Mutating a minibinder against the bacterial toxin RelG

Target, RelG: MDNYELRWKRSALKELRRLPPAAVLKLVELAESLTANPYPNGCRKLSGTEHTYRLRAGDYRLVYQVINGRLIIEVVKVGHRKEVYR

Starting binder: QSDYEKLIEYAKNPELLKNEKKGKEAIKIVKKLLSGEKRKKLLKFLKELAGDKDLDEFIEDPLKEIIKEAKKGNFKKAVKLLIQLIRLIMQMQ

The structures and outcomes that follow are all computed predictions about the binding interface, not measurements.

Round 1. Q: In the binder, Q to L at position 84 and R to I at position 87: better, worse or equivalent? A: Predicted to be far worse. Both original residues contact the target's E32, R87 through a salt bridge, and the variant has no reliable bound structure. Losing that charge pair may matter, but the two mutations can't be separated. The starting design remains the reference.

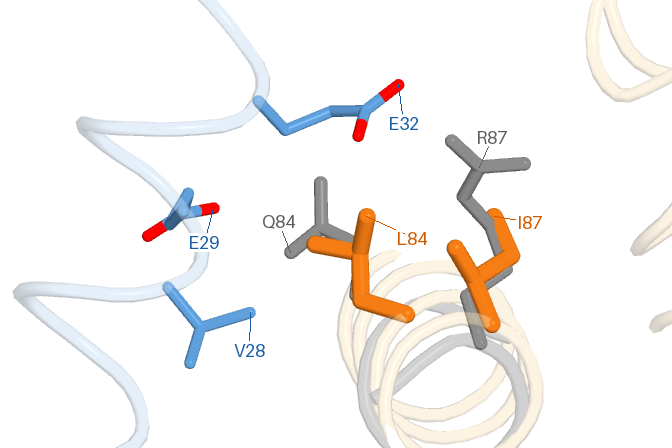
Q to L at position 84 and R to I at position 87, with old side chains gray, new ones orange and the target's V28, E29 and E32 blue. In every panel, a dashed line is a polar contact in that particular model; the text counts only contacts that most of the models share.

Round 2. Q: Do D to A at position 61 and I to Y at position 66 make binding stronger, weaker or unchanged? A: Much weaker, by prediction. The binder's D61 rests on target P21, and its I66 on target L25. Tyrosine may be too bulky here, but the variant can't be placed with confidence. Neither mutation is kept.

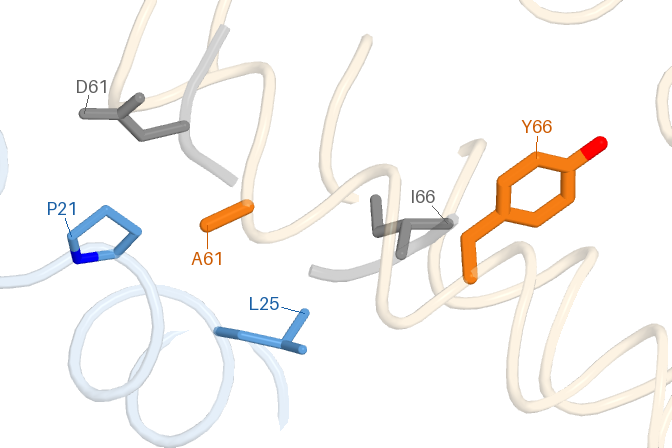
D to A at position 61 and I to Y at position 66, near target P21 and L25.

Round 3. Q: How does E to D at position 15 affect affinity? A: No discernible effect is predicted. The binder's E15 hydrogen-bonds to target N3, which the shorter aspartate hardly reaches. That bond seems to add little, and the reference stands.

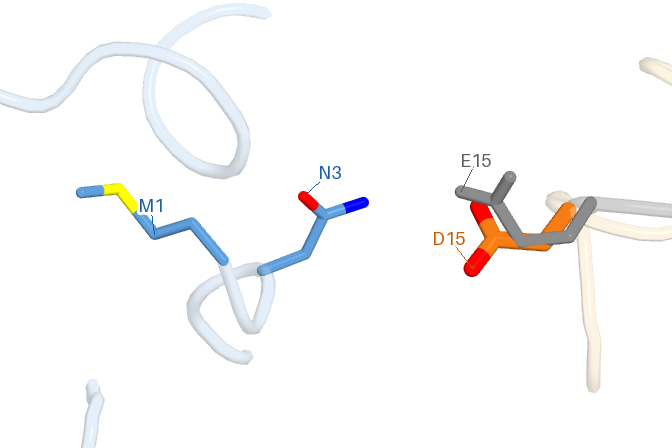
E to D at position 15, with target M1 and N3.

Round 4. Q: Will Q to D at position 84 make binding worse? A: Yes, far worse in the prediction. Glutamine lies against target E32, while aspartate leaves no dependable pose. A negative charge beside that glutamate is probably repelled, and the mutation is dropped.

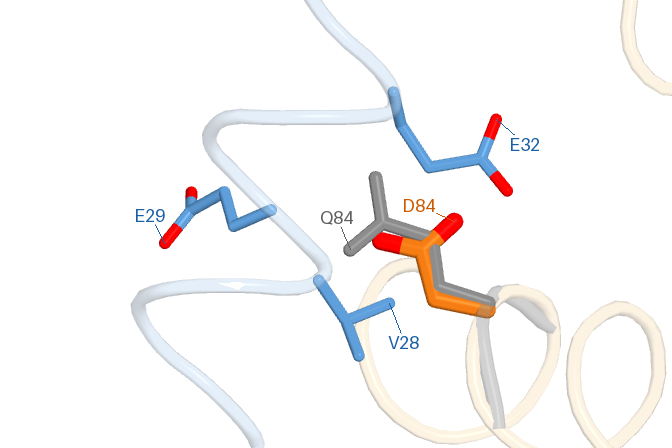
Q to D at position 84, overlaid on the reference pose beside target V28, E29 and E32.

Round 5. Q: L to Q at position 55 and L to Y at position 88: better, worse or equivalent? A: Far worse, as modelled. The binder's L55 contacts target R17, and its L88 nestles among target W8, L16 and V28. Tyrosine could overfill that hydrophobic patch, though no trustworthy complex emerges to show it. Both mutations are discarded.

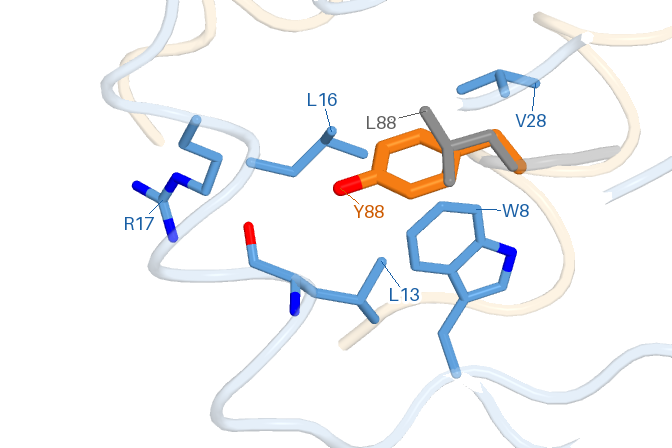
L to Y at position 88, overlaid on the reference pose among target W8, L13, L16, R17 and V28.

Round 6. Q: Where do Q to R at position 84 and M to E at position 92 belong: stronger, weaker or no change? A: Predicted binding is much weaker. The binder's Q84 meets target E32 and its M92 meets target L13, but their replacements have no clear placement. Crowding at 84 or a charge beside leucine could be responsible. The reference holds.

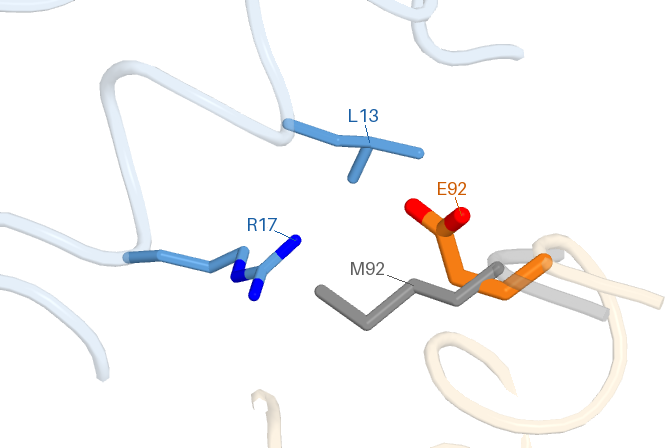
M to E at position 92, overlaid on the reference pose near target L13 and R17.

Round 7. Q: What does D to Y at position 54 do to affinity? A: Predicted affinity decreases. The binder's D54 makes a backbone hydrogen bond with target R17, whereas tyrosine simply leans against that residue. The ring appears a poor substitute for the bond and a negative charge near arginine, so D54 stays.

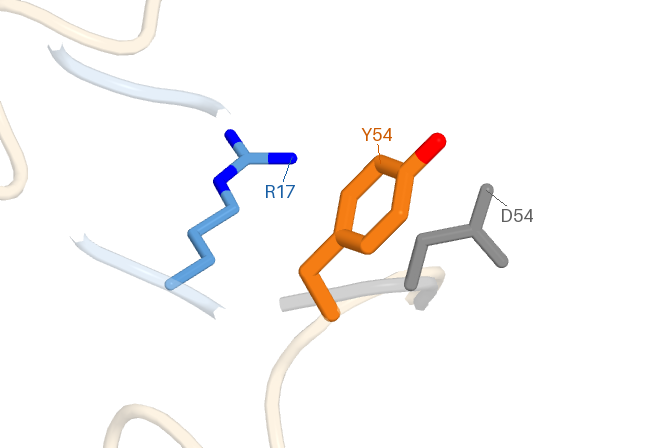
D to Y at position 54, beside target R17.

Round 8. Q: Will K to N at position 80 make binding worse? A: No, it is predicted to be about equal. The binder's K80 forms a salt bridge with target E29, while asparagine makes no consistent contact. This bridge looks dispensable, but with nothing gained, the reference is unchanged.

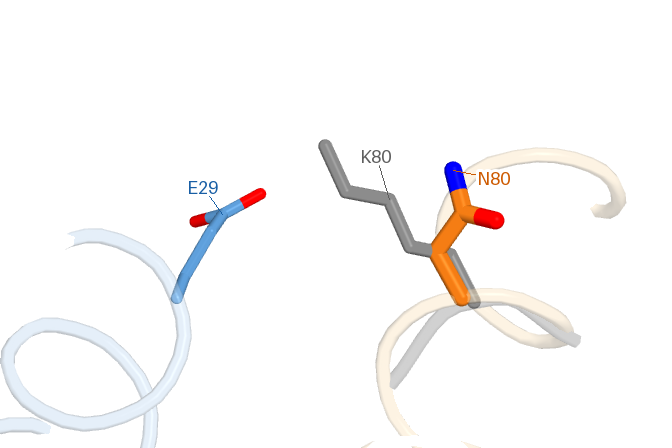
K to N at position 80, with target E29.

Round 9. Q: L to A at position 55 and Q to N at position 84: better, worse or equivalent? A: Predicted to be better. Alanine only grazes target R17, where leucine sat firmly, while asparagine keeps target E32 and adds V28. Contact with target L13 passes from the binder's M92 to its L88. Asparagine is about the size of round 4's aspartate, suggesting that charge was the trouble there. Neither mutation can claim the gain alone, and both enter the reference.

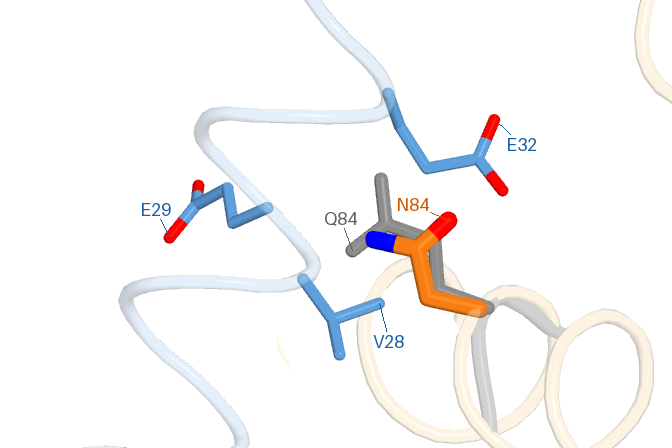
Q to N at position 84, with target V28, E29 and E32.

Round 10. Q: Do E to T at position 65 and K to A at position 77 make binding stronger, weaker or unchanged? A: Much weaker, as computed. The binder's E65 covers target P21 and L25, while its K77 just brushes target E29. The variant finds no convincing pose, perhaps because short, branched threonine reaches less far and suits a helix poorly. Neither mutation is kept.

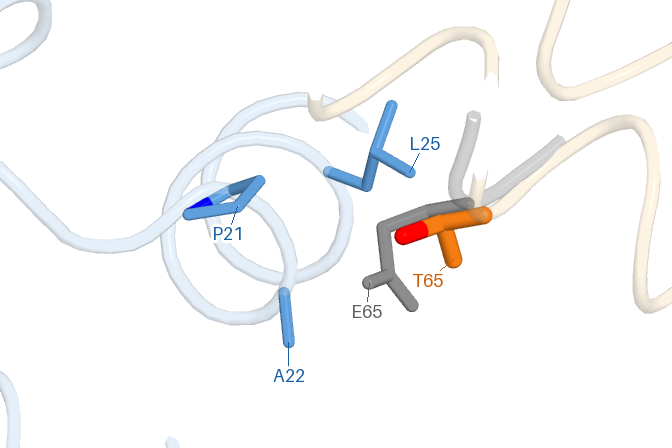
E to T at position 65, near target P21, A22 and L25.

Round 11. Q: How does L to Y at position 81 affect affinity? A: Predicted affinity increases. Leucine scarcely reaches target L25 and E29, whereas tyrosine settles against both. The longer side chain apparently fills a gap, outweighing a lost contact between binder L88 and target V28. Y81 joins the reference.

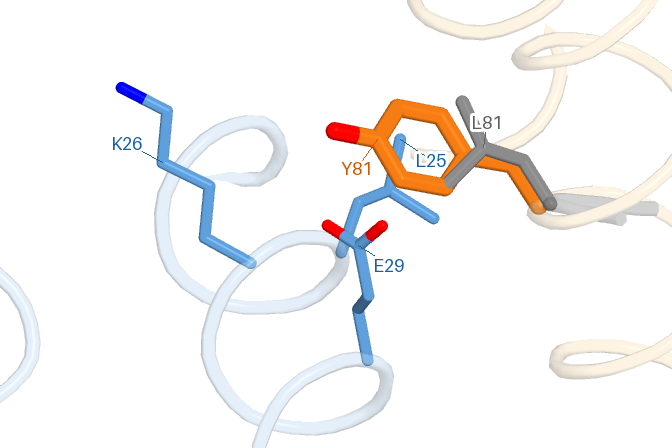
L to Y at position 81, with target L25, K26 and E29.

Round 12. Q: Will E to K at position 9 and K to Q at position 77 make binding worse? A: No, it is predicted to be better. Binder position 9 has no lasting target contact either way, but position 77 goes from none to a hydrogen bond with target E29. That bond is a plausible explanation, though the charge reversal at 9 could contribute. Both mutations carry forward.

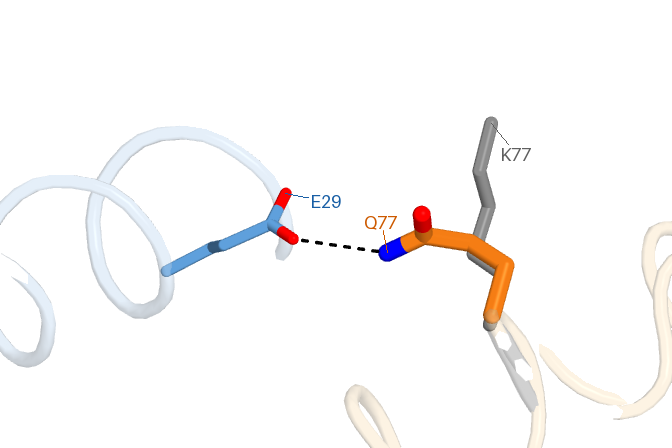
K to Q at position 77, beside target E29.

Round 13. Q: E to D at position 65 and R to P at position 87: better, worse or equivalent? A: Far worse, by prediction. In the reference, E65 spans target P21, A22 and L25, and binder R87 pairs with target E32. Proline can't form that salt bridge and may disrupt the helix, while aspartate shortens the reach at 65. The variant's binding mode is uncertain, and it is set aside.

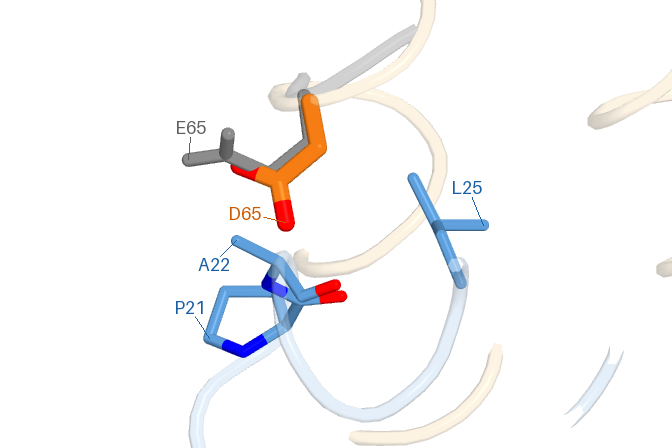
E to D at position 65, overlaid on the reference pose near target P21, A22 and L25.

Round 14. Q: Where does Y to L at position 81 belong: stronger, weaker or no change? A: Modelled binding is weaker. Leucine keeps target L25 but gives up E29, and binder L88 regains target V28. This reversal supports the idea that tyrosine's reach helps, so Y81 stays.

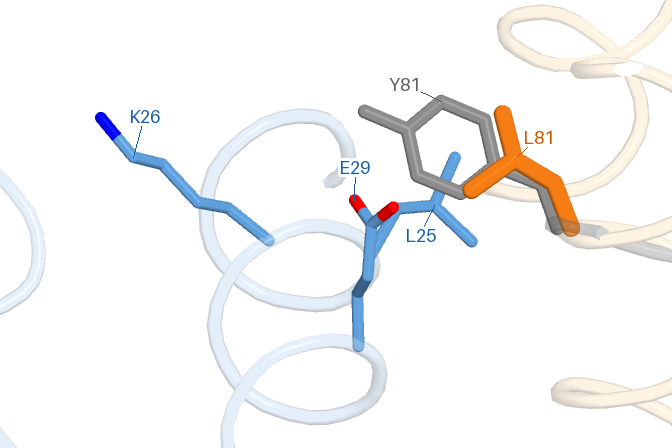
Y to L at position 81, with target L25, K26 and E29.

Round 15. Q: What does E to L at position 65 do to affinity? A: Predicted affinity increases. Leucine covers the same target residues as glutamate, P21, A22 and L25, and binder L88 recovers target V28. The patch facing position 65 is nonpolar, so it probably prefers a hydrophobic partner to a charged one. L65 enters the reference.

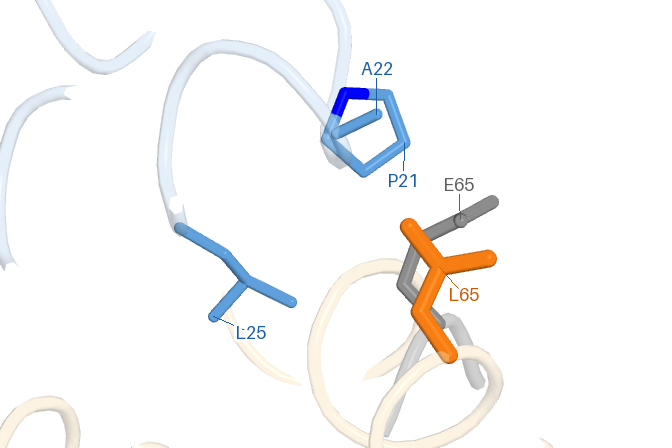
E to L at position 65, with target P21, A22 and L25.

Round 16. Q: Will D to I at position 61 and Q to L at position 91 make binding worse? A: Yes, far worse in the prediction. The binder's D61 touches target P21. Its Q91 lies along target R7 and W8 and hydrogen-bonds to the backbone of target L6 and W8. Leucine's side chain can't make those bonds, which may be why no credible complex appears, though position 61 could share the blame. Both mutations are dropped.

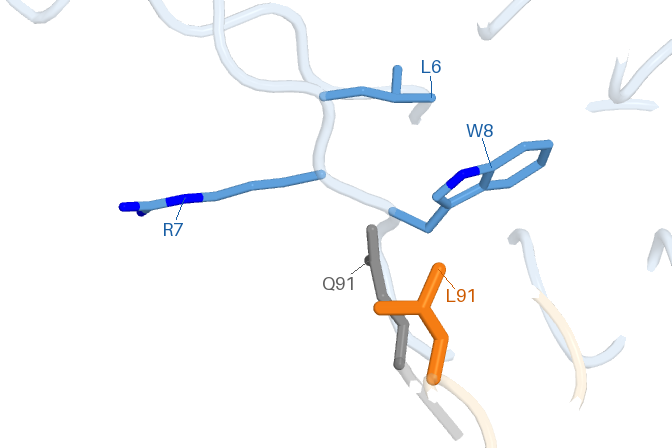
Q to L at position 91, beside target L6, R7 and W8.

Round 17. Q: P to V at position 62 and K to R at position 80: better, worse or equivalent? A: Predicted to be better. Valine keeps proline's contacts with target P21 and L25, while arginine loses lysine's salt bridge and merely skims target E29. The binder's M92 gains target R17, and its D61 and I66 release target P21 and L25, respectively. These contacts don't clearly explain the gain, though removing proline may relax the helix. Both mutations are kept.

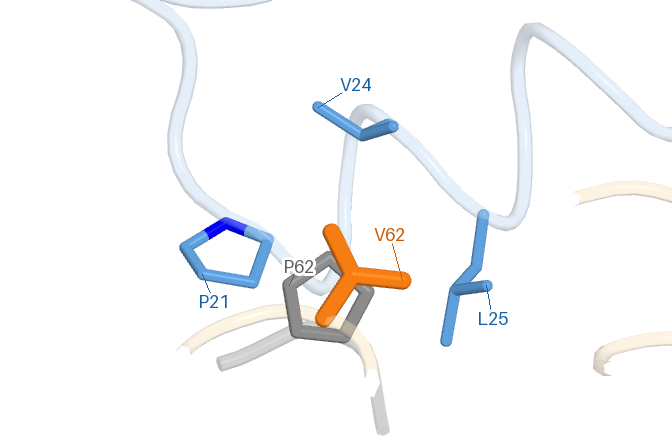
P to V at position 62, with target P21, V24 and L25.

The best design overall, predicted to bind far better than the start, is: QSDYEKLIKYAKNPELLKNEKKGKEAIKIVKKLLSGEKRKKLLKFLKELAGDKDADEFIEDVLKLIIKEAKKGNFKQAVRYLINLIRLIMQMQ

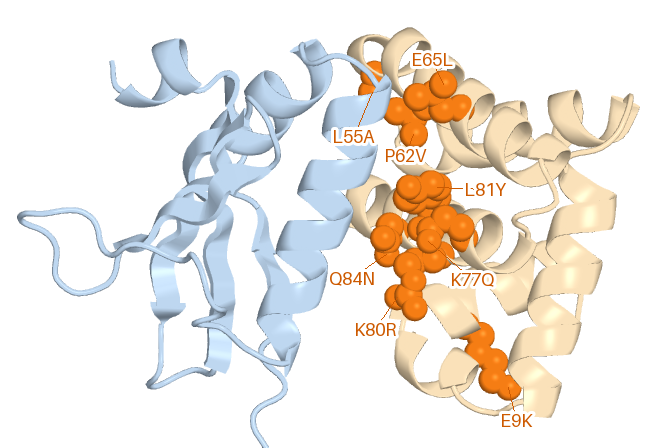
The final complex, with RelG pale blue, the binder pale orange and side chains that differ from the start as orange spheres.

So what does RelG want from a binder? In the confidently modelled final interface, two binder helices do most of the work. The predictions favor nonpolar or aromatic side chains around the target's P21, A22, V24 and L25, supplied by the binder's F58, V62, L65 and Y81. They also favor keeping leucine at binder position 88, against target W8, L13, L16 and V28.

Around that core, the predictions favor matched polar partners. The binder's Q91 bonds to the backbone of the target's strand, its R87 pairs with target E32, and its Q77 bonds to target E29. A small, neutral asparagine at binder position 84 sits against target V28. Target R17 takes a salt bridge from binder D52, with binder A55, F58 and M92 alongside.

The clearest things to avoid in the binder, each predicted to hurt on its own, are aspartate at 84, tyrosine at 54 and a return to leucine at 81. With less certainty, because they come in pairs, the mutations also argue against shortening position 65, enlarging 66 or 88, putting an acid at 92, or replacing D61, R87 or Q91.